# Tuning a minibinder against phosphoribosyl-AMP cyclohydrolase

The binder covers a largely polar patch of phosphoribosyl-AMP cyclohydrolase. Short stretches of strand and the turn between them present serines, arginines, tryptophans and a glutamate. Beside them lie a loop rich in small residues and a separate loop bearing a cysteine and a histidine. The binder is a 64-residue minibinder with three helices.

Target sequence: MTRRPSNLDPAIAARLKRDEHGLFPAVAQQYDTGEVLMVGWMDDEALHRTLTTGRCTYWSRSRQEYWVKGETSGHQQWVKSVALDCDGDTVLVKVDQIGAACHTGDRTCFDAGQLPAVVGEPPTPVGAGERQPASGTADAAP

Starting binder sequence: GLSPKERYRRAKRYAEAIKPASIGNPRVARVYEKIAIRLDTDKDEDILEALEMAEREMRELGAL

Predicted complex (target, then binder):
């Protein structure tokens, strides 16, 4: 695979870790509710366009072309912020999603795919705001 | 047959062809919206399904 040309800032490009096709995942999240809308794929130029146009832009693996989300459907993703994860192998795009993000018509691509998971609970914090133990615990020193 | 890109383009042309009539006609508007949302994908099987659905809906409208 040959990397496609891009106008991405070289300082940003140096931070990216890409797969063997020059791609990395991009997570779209609704900027105010926090719901995760979908996961798409980007190369350097898709990221550049997302950073510079206000419109979330992906690379379509099936069509082998750039894809501005919602161009035909009207369900646009308007960019509010963009961040790399700590390793630089994933992008988070906070967007204002107009309408449904998924081609199924669902708000998110995860709405119809619930899996049965055991709900976990964190342990109760120990020592936070807790008074010292009662003095009745005795330990004999030699 | 057609590549995923060619299938996408054909289905998009169907949607664009009926878009003007959709504004004043709820039946046409529903067909337009069905096609347009199905094209909002990067998966090949979804694009094939979108074209097949678009051709069916256009025939039901009498536009094919």
């Amino acid at each position: 695979m040959t990397r496609r040309p891009s106008n991405l800032d070289p300082a940003i490009a140096a931070r990216l870790k890409r797969d063997e096709h020059g791609l990395f995942p991009a997570v779209a999240q609704q900027y105010d509710t926090g719901e995760v809308l979908m996961v798409g794929w980007m190369d350097d130029e898709a990221l550049h366009r997302t950073l510079t146009t206000g419109r979330c832009t992906y690379w379509s693996r099936s069509r082998q072309e750039y894809w501005v989300k919602g161009e035909t459907s009207g369900h646009q993703q308007w960019v509010k912020s963009v961040a790399l994860d700590c390793d630089g192998d994933t992008v988070l795009v906070k967007v204002d999603q107009i309408g449904a993000a998924c081609h199924t018509g669902d708000r998110t691509c995860f709405d119809a795919g619930q899996l049965p998971a055991v709900v976990g609970e964190p342990p109760t914090p120990v020592g936070a705001g807790e008074r010292q133990p009662a003095s009745g615990t005795a330990d004999a020193a030699p | 047959g057609l590549s995923p890109k060619e299938r996408y383009r054909r289905a998009k042309r169907y949607a664009e062809a009926i878009k003007p009539a959709s504004i004043g006609n709820p039946r046409v508007a529903r067909v337009y919206e069905k096609i347009a949302i199905r094209l909002d994908t990067d998966k090949d099987e979804d694009i094939l399904e979108a074209l097949e659905m678009a051709e069916r809906e256009m025939r039901e409208l009498g536009a094919l």

All structures and binding outcomes here are computed, and none is measured. Each variant is built on and compared with the template, meaning the best design so far. Mutations are always in the binder.

## Variant 1: K5R

K5R, in helix 1, is predicted to bind better. The lysine rests against target E65 and forms a salt bridge with it. Arginine keeps the bridge and adds hydrogen bonds to the backbone of target R63 and Q64, so its broad guanidinium group is the likely advantage. Elsewhere, binder R9 gains a salt bridge to target E65, while binder Y32 loses its hydrogen bond to the backbone of target T72. This variant becomes the template.

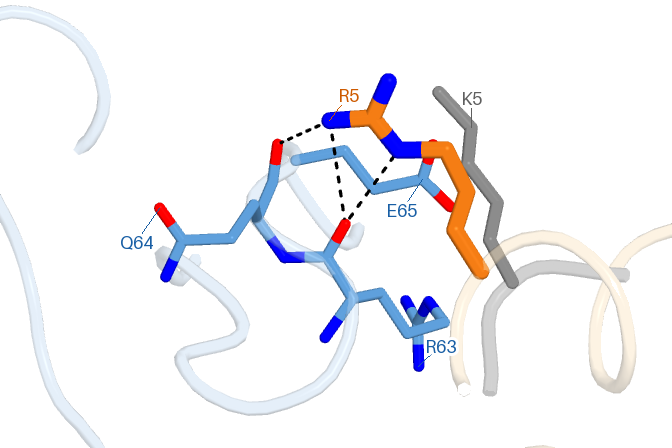
K5R beside target R63, Q64 and E65, with the old side chain gray, the new one orange and target residues blue. Only one of the repeated predictions is pictured each time, with dashes for its possible hydrogen bonds; a bond that most other predictions lack is treated as absent in the text.

## Variant 2: D40I

Predicted affinity is far lower with D40I, in the loop between helices 2 and 3. The aspartate hydrogen-bonds to target W67, S73 and the G70 backbone, and pairs with the charge of target K69. An isoleucine side chain can do none of this, which probably explains the drop. The variant cannot be placed reliably on the target, so its contacts are unknown. The template keeps D40.

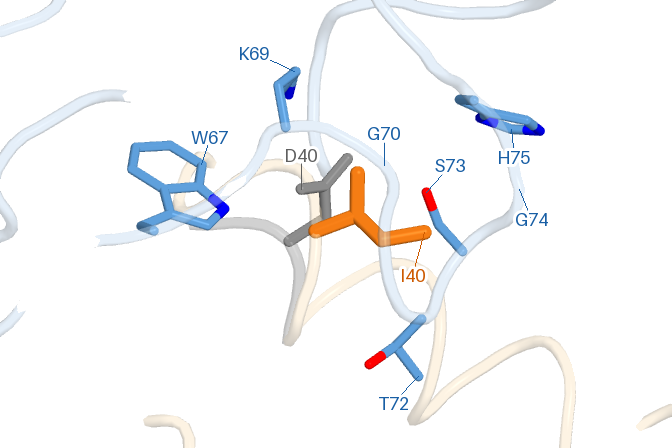
D40I laid onto the template's pose, near target W67, K69, G70 and S73.

## Variant 3: Y8E and R9H

Together, the helix 1 mutations Y8E and R9H come out far behind in the prediction. In the template, Y8 lies against target R63 and R9 forms a salt bridge with target E65. The pair gives up an aromatic face and a dependable positive charge, and either loss could matter. No trustworthy binding arrangement emerges to show what the replacements do, and neither is kept.

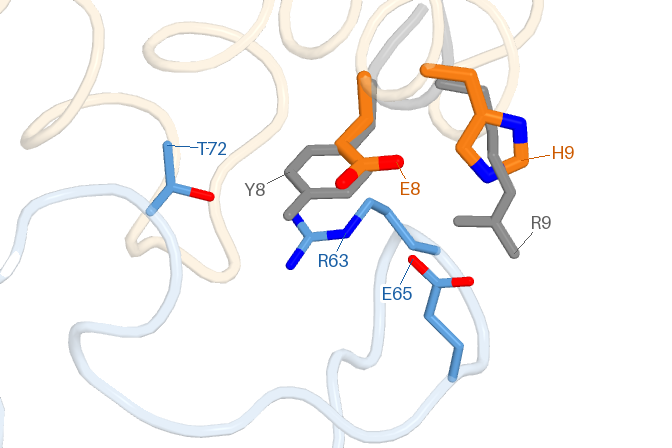
Y8E and R9H with target R63, E65 and T72.

## Variant 4: R9E and T41S

Combining R9E in helix 1 with T41S in the loop leaves predicted affinity about level. Binder E9 puts a negative charge near target E65 in place of the salt bridge. Binder S41, like the threonine, hydrogen-bonds through its backbone to target R63. Binder R5 settles against target E65, and binder I47 leaves target R63. Either the R9 bridge contributes little or other changes offset its loss. The template is unchanged.

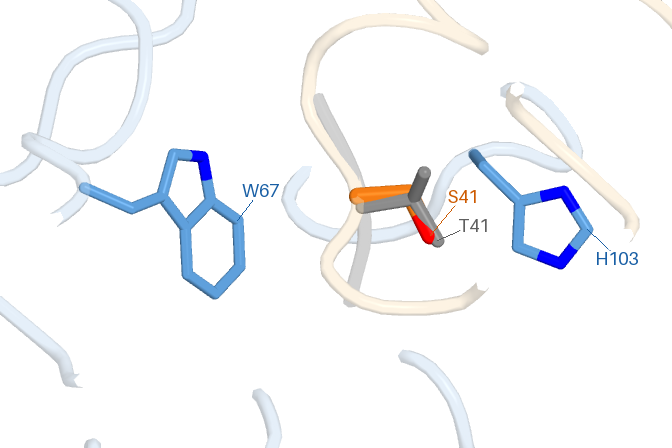
T41S with target W67 and H103.

## Variant 5: Y8K

Y8K, in helix 1, is predicted to be harmful. Lysine still lies along target R63, but it brings a positive charge close to the arginine where tyrosine offers a neutral ring. Repulsion and the missing ring are both plausible costs. Binder P4 gains contact with target R63, but binder R9, I37 and I47 lose interactions with target E65, H75 and R63, respectively. Y8 stays.

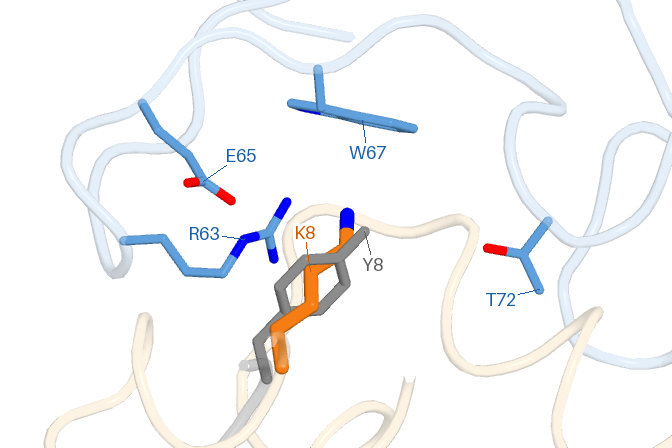
Y8K with target R63, E65, W67 and T72.

## Variant 6: D46A

With D46A, in helix 3, predicted affinity is higher. The aspartate touches target H103 and hydrogen-bonds to it. Alanine keeps the packing without the bond, and binder T41 now meets the same histidine. A carboxylate pays to shed water at an interface, and this hydrogen bond may not repay that cost. D46A joins the template.

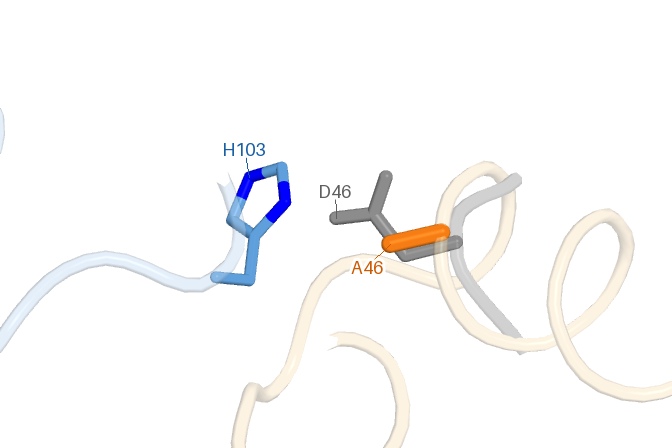
D46A beside target H103.

## Variant 7: T41S and K43N

The loop mutations T41S and K43N come out ahead in the prediction. Serine preserves the threonine's backbone hydrogen bond to target R63 and its contact with target H103. Binder K43 only grazes that histidine, whereas the shorter, neutral N43 sits against it and forms a hydrogen bond. The new contacts belong to N43, but the pair does not establish which mutation brings the gain. Both are carried forward.

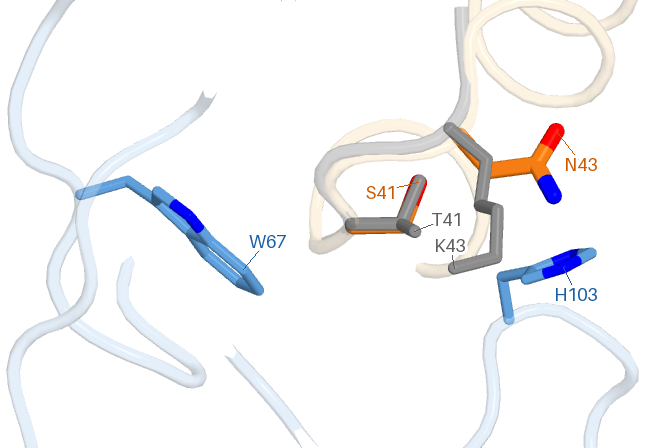
T41S and K43N with target W67 and H103.

## Variant 8: K12Y and D42R

A variant with K12Y in helix 1 and D42R in the loop is predicted to bind far worse. Binder position 12 hardly reaches target T72 with either side chain. Binder D42 hydrogen-bonds to target S60, S62 and the R61 backbone, and forms a salt bridge with R61. Arginine loses these bonds and sets its positive charge near target R61, although it still touches target W67 and bonds to the backbone of target V39. The charge reversal is a plausible cause, but K12Y may contribute. Neither is kept.

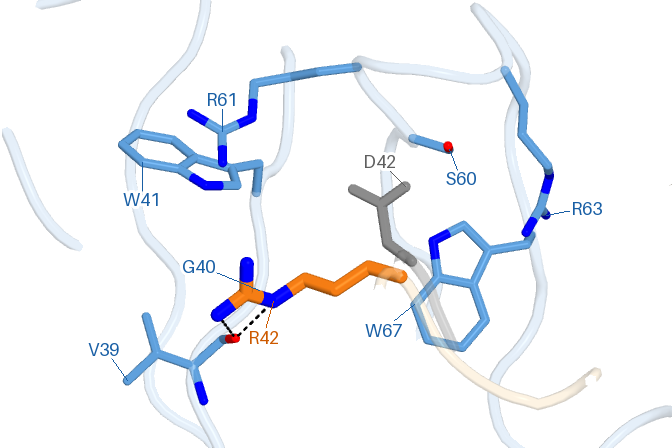
D42R among target V39, S60, R61, R63 and W67.

## Variant 9: A63L

A63L, near the binder's C-terminus, is predicted to be harmless but brings no gain. Neither alanine nor leucine makes lasting contact with the target, so the extra hydrophobic surface appears to have no partner there. The template retains alanine.

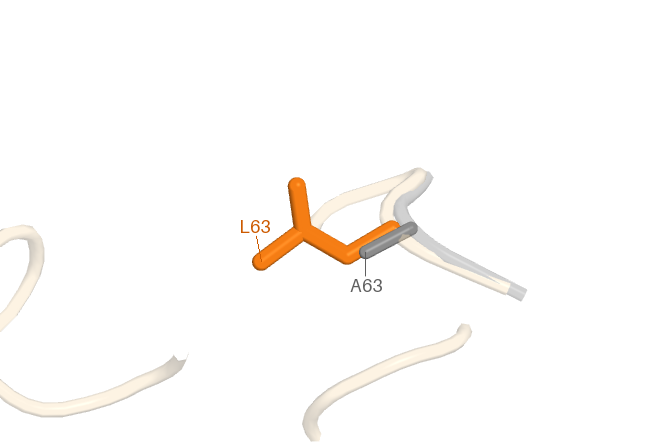
A63L, with no target residue near enough to be drawn.

## Variant 10: L39R

Predicted affinity is lower for L39R, at the end of helix 2. Leucine only brushes target T72, while arginine makes fuller contact, and binder R38 also reaches target H103. However, binder R5 no longer rests on target R63, and binder D44 loses a hydrogen bond to target S62. Those losses, or the cost of crowding a charge against the threonine, may outweigh the added packing. The mutation is dropped.

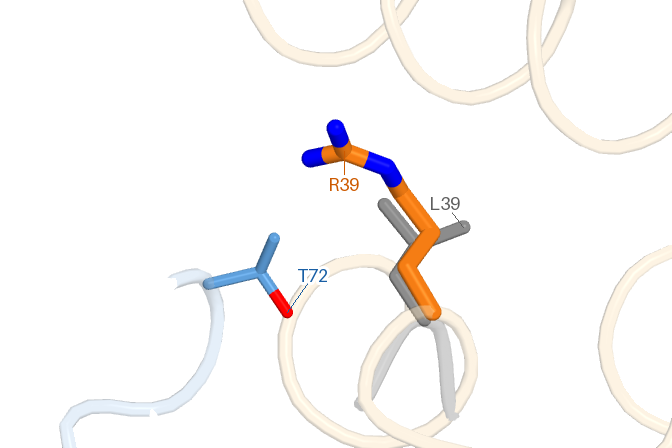
L39R beside target T72.

## Variant 11: D42Q

The loop mutation D42Q comes out behind in the prediction. Glutamine stays against target W67 and hydrogen-bonds to the backbone of target V39, but gives up the aspartate's interactions with target S60, R61 and S62. Since even a neutral replacement is costly, the site seems to favor a short, negative side chain between the serines and the arginine. D42 remains in the template.

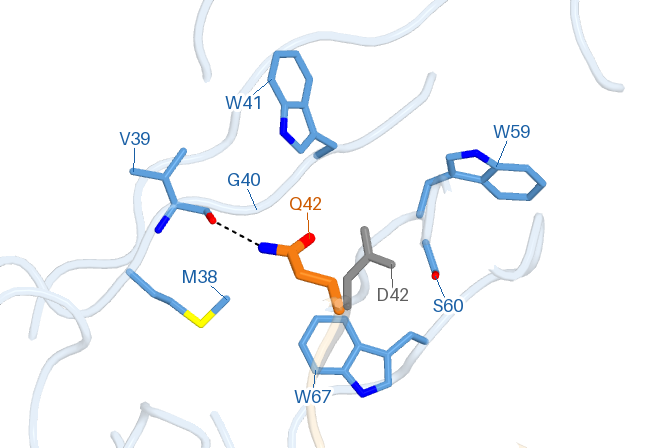
D42Q among target V39, W59, S60 and W67.

## Variant 12: I37R and S41T

I37R in helix 2, paired with the loop reversion S41T, is predicted to bind worse. Arginine keeps the isoleucine's contacts with target H75 and H103, extends to target T104 and G105, and hydrogen-bonds to the H103 backbone. Binder T41 makes the same contacts as serine. Meanwhile, binder N43 loses its hydrogen bond to target H103, and binder R5 and D42 lose packing with target R63 and W67, respectively. The wider reach may come at the expense of the existing fit, though neither mutation can be blamed alone. The template stands.

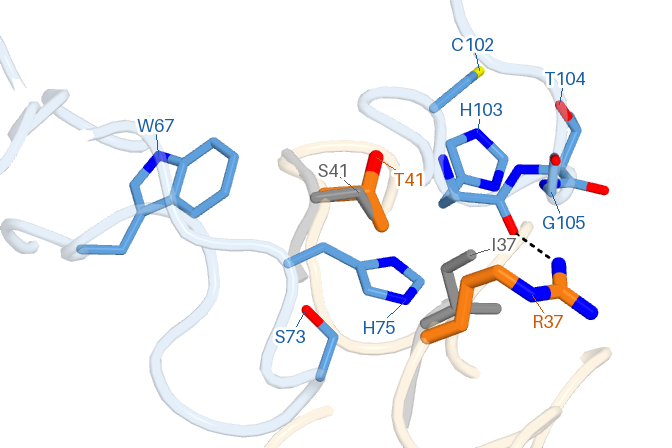
I37R and S41T with target W67, H75, H103, T104 and G105.

## Variant 13: D40N

D40N, in the loop, lowers predicted affinity. Asparagine has nearly the shape of aspartate, and the hydrogen bonds with target K69, G70 and S73 survive. The salt bridge to target K69 disappears, while one forms between binder K12 and target E71. The carboxylate itself therefore seems to matter, whether for its charge or as a stronger hydrogen-bond acceptor than the amide. Aspartate stays.

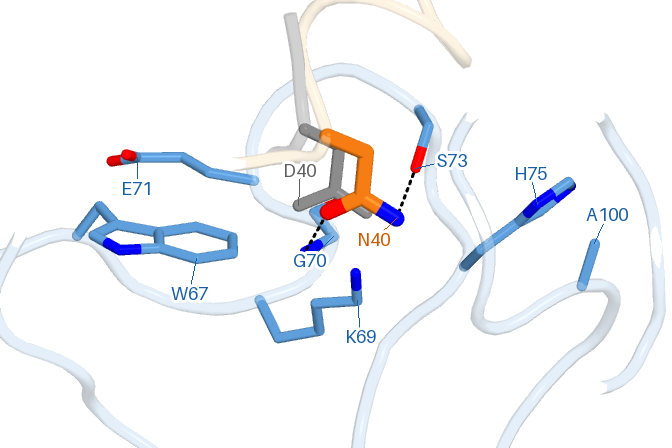
D40N with target K69, G70, E71 and S73.

## Variant 14: L39I

L39I, in helix 2, is predicted to be helpful. Isoleucine branches closer to the backbone and fits against target T72, which leucine scarcely reaches. Binder Y32 and D40 both gain hydrogen bonds to the backbone of that threonine, and D40 comes against target G70. In exchange, binder D40 loses its packing and salt bridge with target K69, and binder I37 parts from target H75. A closer fit around target T72 appears to be worth more than those contacts. L39I enters the template.

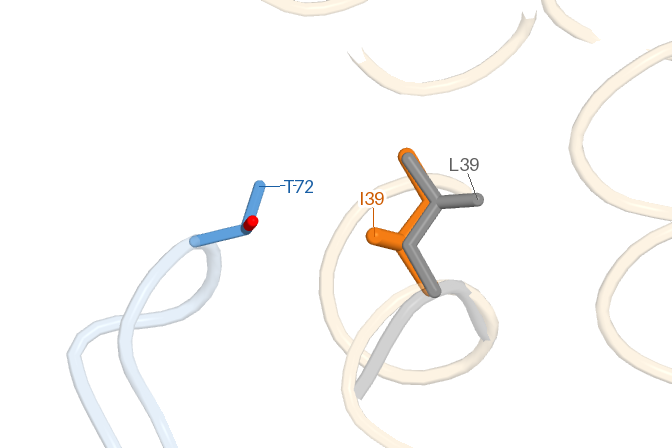
L39I beside target T72.

## Variant 15: Y32N

The prediction puts Y32N, in helix 2, behind the template. Tyrosine spans the gap to the backbone of target T72, whereas the shorter asparagine holds no stable contact. Binder A36 slips off target S73, and binder D40 trades its bond to the T72 backbone for one to the backbone of target G70, regaining the salt bridge with target K69. This again suggests that the fit around T72 outweighs that bridge. Y32 is retained.

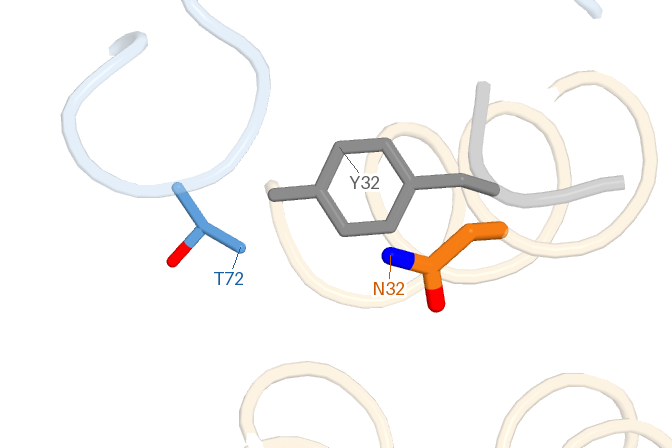
Y32N beside target T72.

## Variant 16: I37E

With I37E in helix 2, the design is predicted to bind worse. Isoleucine leans on target H103, and glutamate touches both it and target H75. Binder D40 also gains packing with target S73, so the contacts alone do not explain the decline. One possibility is the cost of partly burying a charge that forms no salt bridge or hydrogen bond. The template keeps I37.

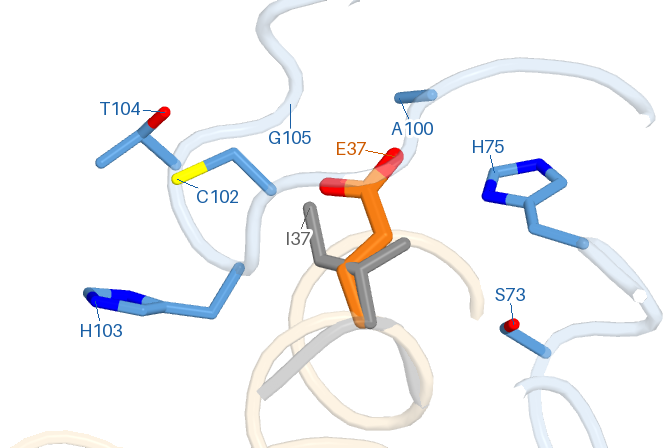
I37E among target S73, H75, H103 and T104.

## Variant 17: E33Q

E33Q, in helix 2, makes little difference to predicted affinity. Both side chains hydrogen-bond to target H75, and glutamine adds a bond to the backbone of target S73. The negative charge seems dispensable here, and the added bond brings no clear benefit. The mutation is not carried forward.

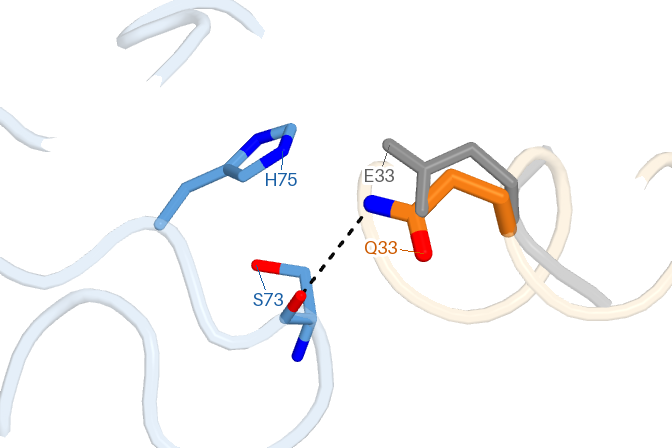
E33Q with target S73 and H75.

## Variant 18: D40S

The loop mutation D40S comes out far behind in the prediction. The template's aspartate nestles against target G70 and T72, hydrogen-bonding to the side chains and backbone of target T72 and S73. Serine retains only the bond from its own backbone to target K69 and a bond to target S73. Binder I37 and D42 regain contacts with target H75 and S62, respectively, while binder R5 loses packing with target R63. A small hydroxyl probably cannot hold this target loop as a carboxylate does. D40 stays.

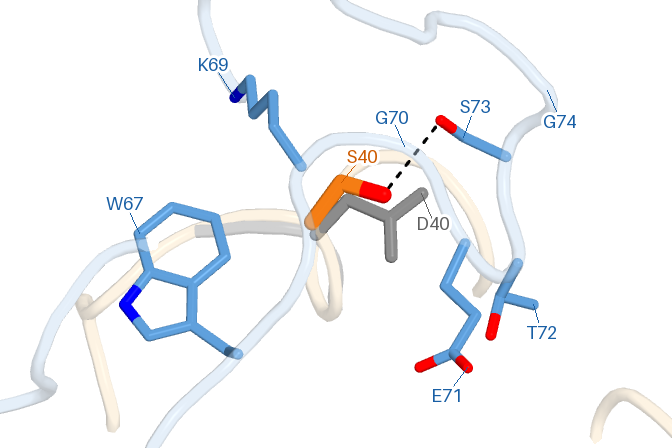
D40S with target K69, G70, T72 and S73.

## The final design

The best design is variant 14, which carries K5R, L39I, T41S, K43N and D46A. It is predicted to bind far better than the start, and its interface is modelled with confidence.

Final binder sequence: GLSPRERYRRAKRYAEAIKPASIGNPRVARVYEKIAIRIDSDNDEAILEALEMAEREMRELGAL

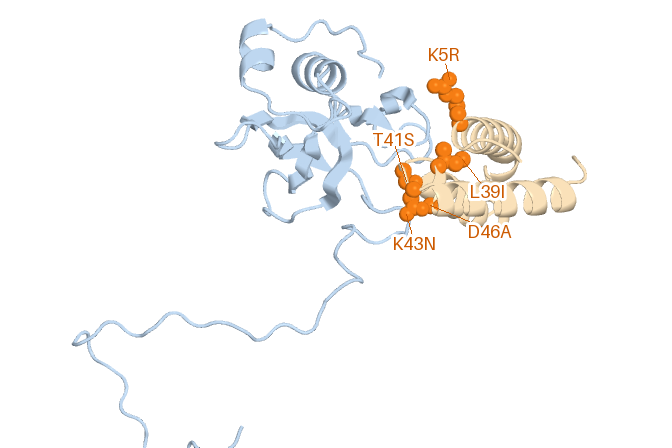
The whole final complex, with the target pale blue, the binder pale orange and the side chains that differ from the start as orange spheres.

## What this target wants from a binder

The predictions favor aspartates at binder positions 40 and 42. D40 engages the target loop from K69 to S73, and isoleucine, serine and even asparagine all lower predicted affinity. D42 sits by target S60 and W67, near the positive R61, where a longer neutral side chain fares worse and a positive one looks risky.

On helix 1, the predictions prefer arginine at position 5, which reaches both target E65 and the nearby backbone, and tyrosine at position 8 against target R63. Around target T72, they favor isoleucine at binder position 39 and the long reach of tyrosine at 32. Around target H103, they favor uncharged binder residues: I37, a small A46, and the S41 and N43 pair. Binder position 33 accepts glutamate or glutamine, and binder position 63 accepts alanine or leucine.

The changes to avoid are removing either loop aspartate, placing positive charge against the target's arginines from positions 8 or 42, and introducing charge at 37 or arginine at 39. Extra contacts alone do not reliably raise predicted affinity, so each is best weighed against the charge it buries and the neighboring interactions it displaces.